# Mutating a nanobody against a Nitrosopumilus core-binding domain protein

The target is a core-binding (CB) domain-containing protein from Nitrosopumilus sp.

Target sequence: MSIKISTLLKKIDLLNSKENATVIIDFYNYIQDKGSSENHIINNLKVIIEYVSYLNETKLYDVDKKEHIITFLNIKIKDGLIDPEKRWITTWNHYLNRLKLFFRWLHNYHKTHLQISYPVMMEVQMKIGLRRILSK

Starting nanobody, numbered sequentially rather than by an antibody scheme: QVQLVESGGGLVQAGGSLRLSCAASGSNVSTYRLGWYRQAPGKQREVVATSLLGRYTDYADSVKGRFTISRDNDKNTVDLQMNNLKPEDTADYYCRAERRAGPYDYTEYWGQGTQVTVSS

Co-folded model of the target and the binder:
């Protein structure tokens, strides 16, 4: 049984920041306008809602360093005794890919001097990709 | 395409109450910013109240505490409960729906309006 868009909209309505909730709604409409499949929309919104919940009252527009993103993503790291097949790496990369799309859109949506840009998100992915390779 | 139809306007004495309703058709408006605007004779149109999702609402200072915006996403409607009405609330009231995908990427729809007259 898949999660419905209506359930995700209710989760957005419970967020502590109206500004951040507004941004997520605008992003939803954007990816819908691009013809994204329902599953693609759900997968993106799940990650972004989780990230914005993590930010709590910190504004999305104030996220200007890769360390803000890495700290959130590293929550997905699991101990080898609990996760011997290192499935967290796939989850970590999945979350990063969804956040890359979102912050790329946000950068074009609200041009500021200190916004996280697409090159910053690519740098984060390269570092984790090397970690994944070396740990095998 | 979204079509908006307002209802509930009329003549009421000062201190009275009215409830305006706006029915949207053509698309589901759950992700739209819905709102009520008004225009008095000889005045510019002004925002009265807006609603995003269920909990994010804003009101003009002149109506705070007297007016309540509410929406029912299942019925595709947005209502404005107007209490303690004053003669200065006399205006044409318009429903607005806005779908936004960016700061300059939006579409807006307007209803035809419903007249509210508050006599002293």
């Amino acid at each position: 049984m898949s999660i419905k868009i209506s359930t995700l909209l209710k989760k957005i309505d419970l967020l502590n920041s109206k500004e951040n909730a507004t941004v997520i709604i605008d992003f939803y409409n954007y990816i819908q306008d691009k013809g994204s499949s329902e599953n693609h929309i759900i997968n993106n919104l799940k990650v972004i809602i989780e990230y914005v919940s993590y930010l709590n009252e910190t504004k999305l527009y104030d996220v200007d360093k890769k360390e803000h993103i890495i700290t959130f993503l590293n929550i997905k790291i699991k101990d080898g005794l609990i996760d011997p097949e290192k499935r967290w790496i796939t989850t970590w990369n999945h979350y990063l890919n969804r956040l890359k799309l979102f912050f790329r859109w946000l950068h074009n949506y609200h041009k500021t001097h200190l916004q996280i840009s697409y090159p910053v998100m690519m740098e984060v992915q390269m570092k984790i990709g090397l970690r994944r390779i070396l740990s095998k | 395409q979204v079509q908006l139809v307002e209802s509930g306007g009329g003549l009421v004495q000062a201190g009275g109450s009215l409830r305006l309703s706006c029915a949207a058709s053509g698309s589901n408006v759950s992700t739209y910013r819905l709102g009520w605007y008004r225009q008095a004779p000889g005045k510019q149109r002004e925002v009265v109240a807006t609603s995003l999702l269920g909990r994010y609402t804003d009101y003009a200072d002149s109506v705070k505490g007297r007016f309540t915006i509410s929406r029912d996403n299942d019925k595709n409607t947005v209502d404005l409960q107007m209490n303690n009405l004053k003669p200065e609330d006399t205006a044409d009231y318009y429903c607005r729906a806005e779908r936004r995908a960016g700061p300059y990427d939006y579409t807006e729809y307007w209803g035809q309006g419903t007249q509210v007259t508050v006599s002293s």

All structures and effects on binding here are computed predictions, presumably reasonable guesses but not measurements.

1. The first candidate carries D58→Q in the binder's CDR2, and its predicted interaction with the target suffers badly. In the parent sequence, meaning the best design so far, D58 forms a salt bridge with target K18. Glutamine is polar but neutral, and with it the binder cannot be placed reliably, which suggests that the charge matters. D58 stays.

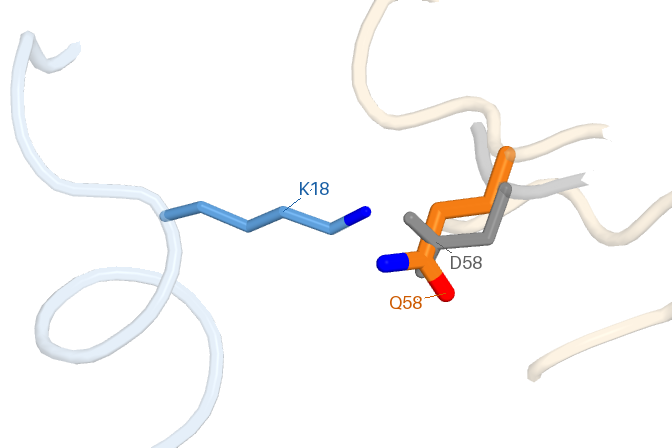
D58→Q beside target K18, with the old side chain in gray, the new one in orange and target residues in blue. Each close-up shows one of several predicted models, with close polar atoms joined by dashes; some don't hold up in repeat predictions, and the text doesn't count them.

2. Should T31→L be adopted in CDR1, the target is expected to be held much more weakly. Binder T31 rests against target L9 and Y28 while hydrogen bonding to target N29. Leucine is larger and lacks the hydroxyl, so either crowding or a lost bond could be responsible, though the modelled complex is too uncertain to tell.

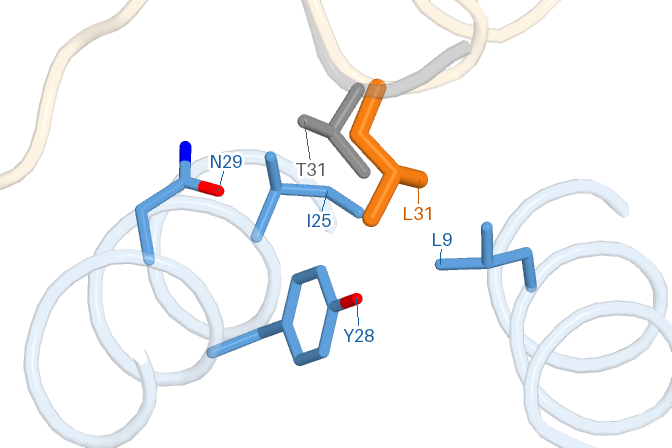
T31→L, overlaid on the parent's pose, with target L9, I25, Y28 and N29.

3. As a result of T31→R, predicted affinity toward the target is lost, although less than with leucine. Arginine can donate hydrogen bonds, yet again no dependable binding geometry emerges. Both replacements are bigger than threonine, so the site by target L9, Y28 and N29 probably suits a compact side chain. T31 is kept.

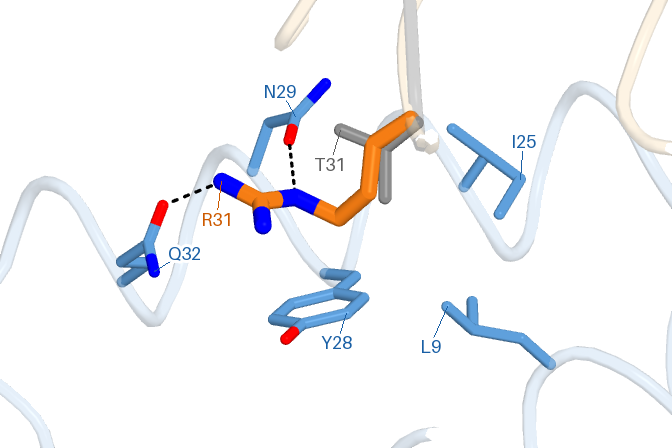
T31→R among target L9, I25, Y28, N29 and Q32.

4. The modelled interaction between the target and the A101→N variant suffers. Binder A101, in CDR3, sits against target N29 and Y30. A larger, polar amide may fit poorly where a methyl group sufficed, but this candidate's placement is too doubtful to confirm that. Alanine remains.

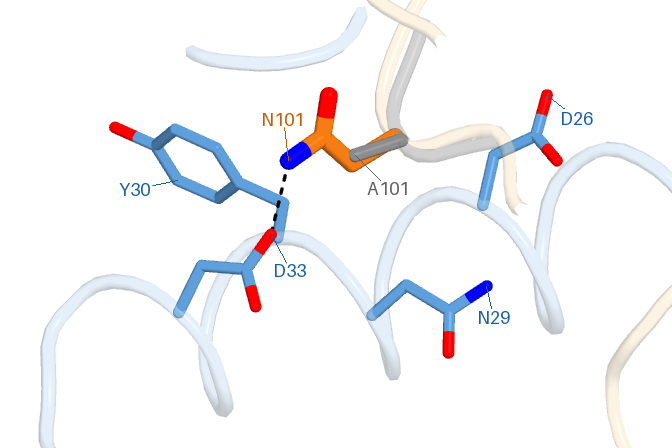
A101→N with target D26, N29, Y30 and D33.

5. Should G102→N be adopted in CDR3, the target is predicted to be held about as tightly as before. Binder G102 only grazes target D26 and Y109, and asparagine merely brushes Y109. Unlike its neighbor, this position seems to have room to spare. The parent sequence is unchanged.

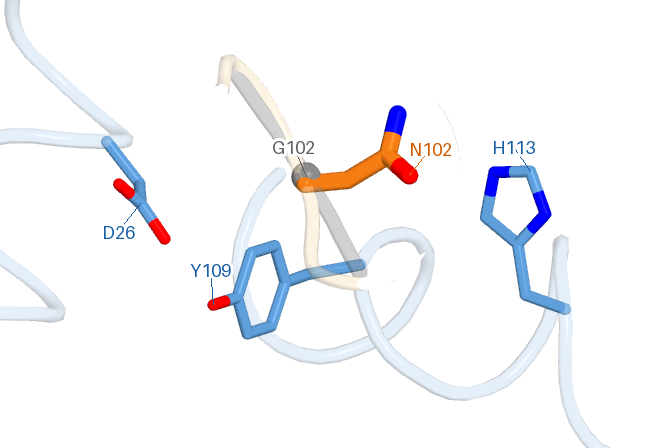
G102→N with target D26, Y109 and H113.

6. As a result of Y56→F in CDR2, computed affinity is gained. Binder Y56 hydrogen bonds to the backbone of target I12, D13 and L15, and lies against target D13, K18 and A21. Phenylalanine gives up those bonds, keeps the packing and adds contact with target S17. A buried hydroxyl must shed water and meet strict geometry, so removing it may let the ring settle more comfortably. Y56→F joins the parent sequence.

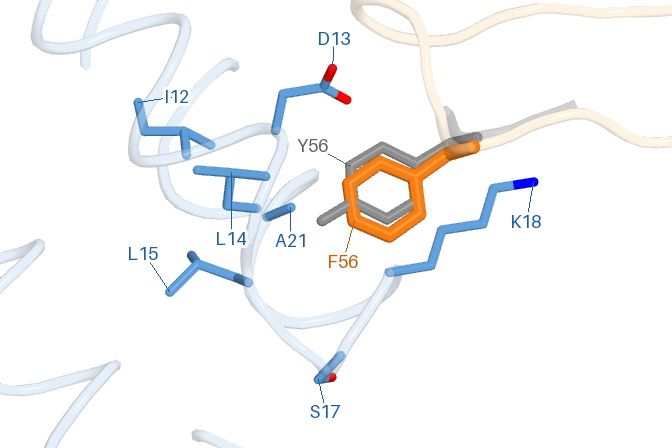
Y56→F with target I12, D13, L14, L15, S17, K18 and A21.

7. With R99→K in CDR3, the predicted interaction suffers greatly. Lysine preserves arginine's salt bridge to target D33, its hydrogen bond to target Q32 and its contact with target N29. However, the hydrogen bond to the N29 backbone disappears, and binder F56 loses touch with target S17. Positive charge alone appears insufficient: arginine's broad guanidinium group can reach more partners at once. R99 is retained.

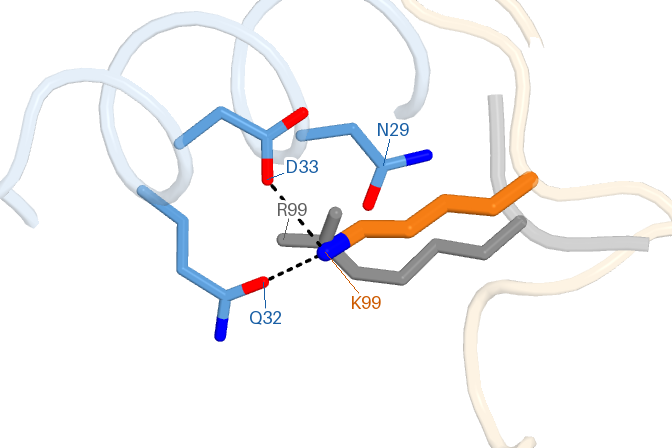
R99→K facing target N29, Q32 and D33.

8. Should R33→D be adopted in CDR1, the modelled hold on the target becomes far weaker. In the parent sequence, binder R33 makes a salt bridge with target D26. The candidate has no trustworthy pose, plausibly because reversing the charge turns attraction into repulsion. The mutation is dropped.

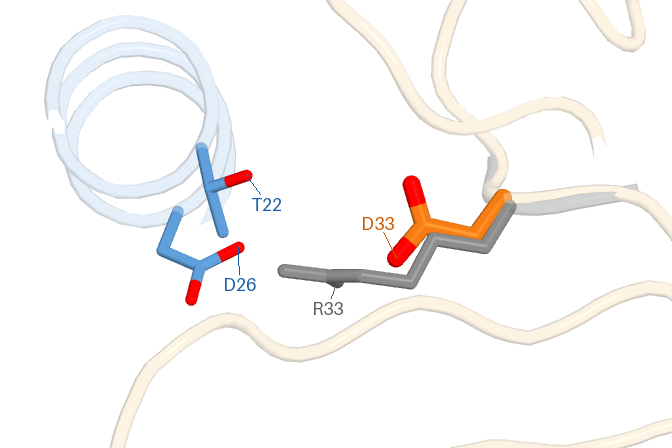
R33→D, superimposed on the parent's pose, with target T22 and D26.

9. As a result of G54→H in CDR2, predicted affinity is neither clearly gained nor lost. Both residues hydrogen bond to target D13 through their own backbone, which may be why the side chain matters little. Binder L52 picks up a contact with target I25 to no evident advantage, and glycine stays.

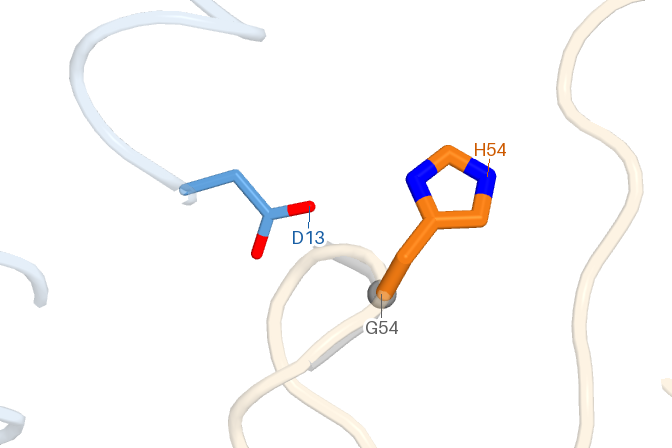
G54→H next to target D13.

10. The computed interaction between the target and the R100→L variant suffers severely. Binder R100, in CDR3, lies along target D26 and uses its backbone to hydrogen bond to target N29. Leucine could in principle keep that bond, but the binder no longer docks convincingly. A long, positive side chain probably suits the acidic neighbor better than a branched hydrocarbon does. R100 remains.

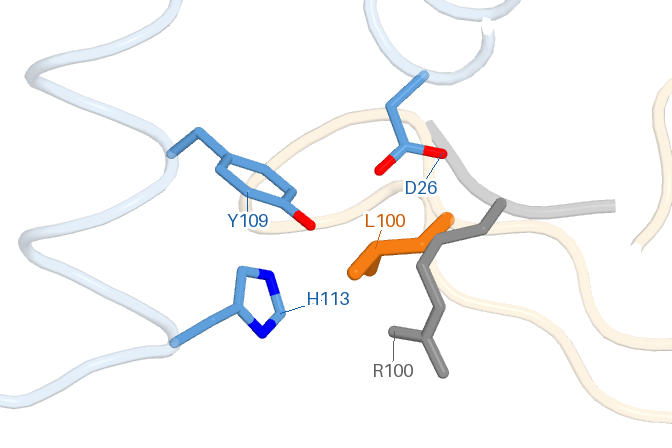
R100→L with target D26, Y109 and H113.

11. Should N28→T be adopted in CDR1, the target is expected to be held about equally tightly. Neither side chain makes a lasting contact with the target, so exchanging one small polar residue for another presumably changes little. The mutation is not carried forward.

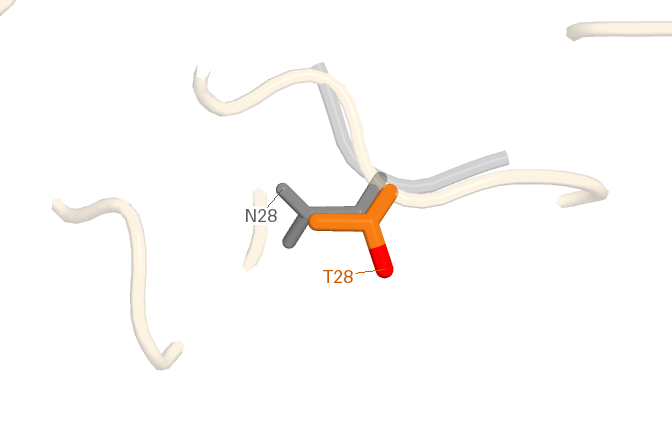
N28→T on the binder, with no target residue near enough to draw.

12. As a result of R99→H, a great deal of predicted affinity is lost. Histidine still touches target N29, but forfeits the hydrogen bonds to that residue's backbone and to target Q32, along with the salt bridge to target D33. Binder F56 again parts from target S17. Histidine is short and mostly neutral; together with the lysine result, this suggests that both arginine's reach and its bonding pattern matter. R99 stays.

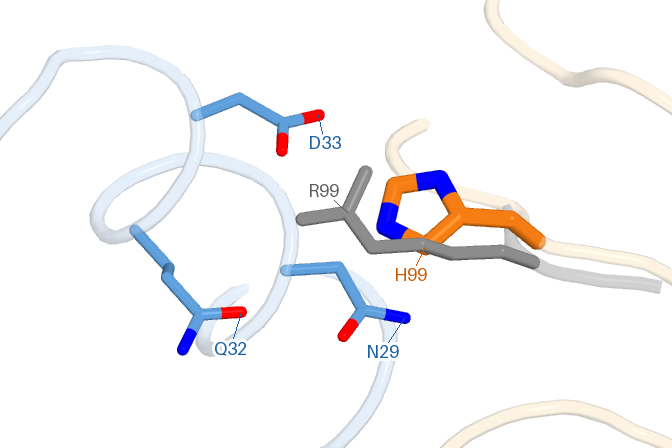
R99→H facing target N29, Q32 and D33.

13. The predicted interaction between the target and the P103→Y variant benefits. At this CDR3 position, proline and tyrosine both lean on target Y109, so the contacts alone do not explain the gain. An aromatic ring may offer a broader surface, or removing proline may relax the loop. P103→Y joins Y56→F in the parent sequence.

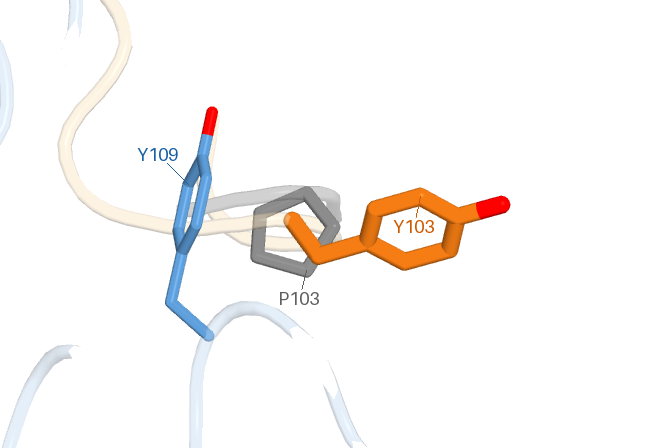
P103→Y beside target Y109.

14. Should G102→L be adopted, the modelled hold on the target stays about the same. Where binder G102 scarcely reaches target Y109, leucine nestles against target W105 and Y109. Binder Y103 also gains a backbone-to-backbone hydrogen bond with target Y109, and binder D105 is no longer close to the like-charged target D33. These changes look favorable, and the contacts do not reveal why no benefit follows. Glycine is kept.

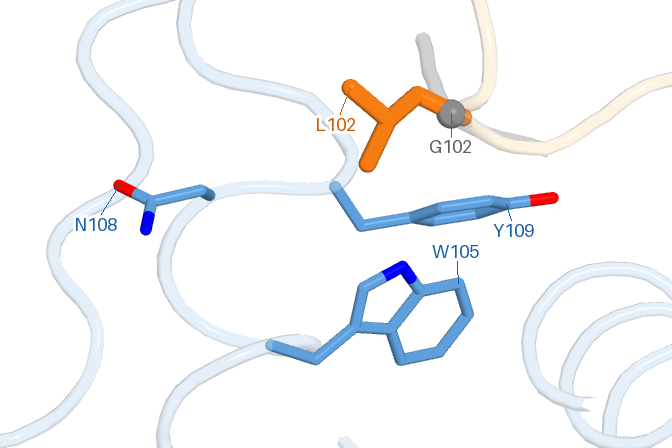
G102→L with target W105, N108 and Y109.

15. As a result of L53→K in CDR2, predicted affinity falls steeply. Binder L53 occupies a largely hydrophobic patch formed by target L9, I12, D13 and I25. With lysine the binder shifts, and K53 meets target T71 instead. Binder R33 loses its salt bridge to target D26, and binder G54 and R55 lose their backbone hydrogen bonds to target D13. The cost of burying a charge likely disfavors the original arrangement. L53 is retained.

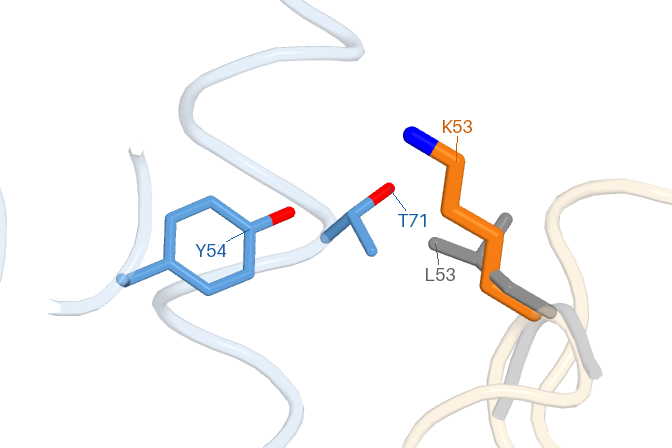
L53→K, with the parent binder laid onto the candidate's pose, near target Y54 and T71.

The best design overall carries Y56→F and P103→Y. It is predicted to bind far better than the starting nanobody, and its interface is modelled with confidence.

Final sequence: QVQLVESGGGLVQAGGSLRLSCAASGSNVSTYRLGWYRQAPGKQREVVATSLLGRFTDYADSVKGRFTISRDNDKNTVDLQMNNLKPEDTADYYCRAERRAGYYDYTEYWGQGTQVTVSS

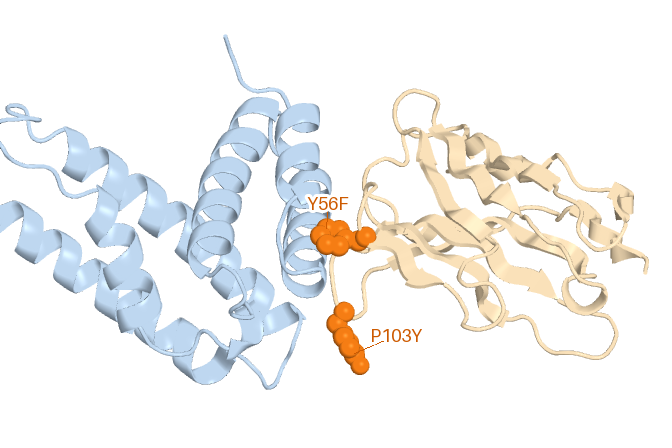
The final complex, with the target in pale blue, the binder in pale orange and the Y56→F and P103→Y side chains as orange spheres.

For this target, the predictions favor a binder that combines nonpolar packing with well-placed charges. The packing calls for hydrophobic L53 against target L9, I12 and I25, phenylalanine rather than tyrosine at binder position 56, and tyrosine rather than proline at 103, against target Y109. The favored charges are binder D58 opposite target K18, binder R33 and R100 near target D26, and specifically arginine at binder position 99, spanning target N29, Q32 and D33. Small residues, binder T31 and A101, appear to suit the space around target N29.

The predictions argue against enlarging those small residues, neutralizing or reversing those charges, substituting even lysine for R99, or putting a charge at binder position 53. Binder positions 28, 54 and 102 tolerate the mutations tried, but show no predicted gain even when new contacts appear.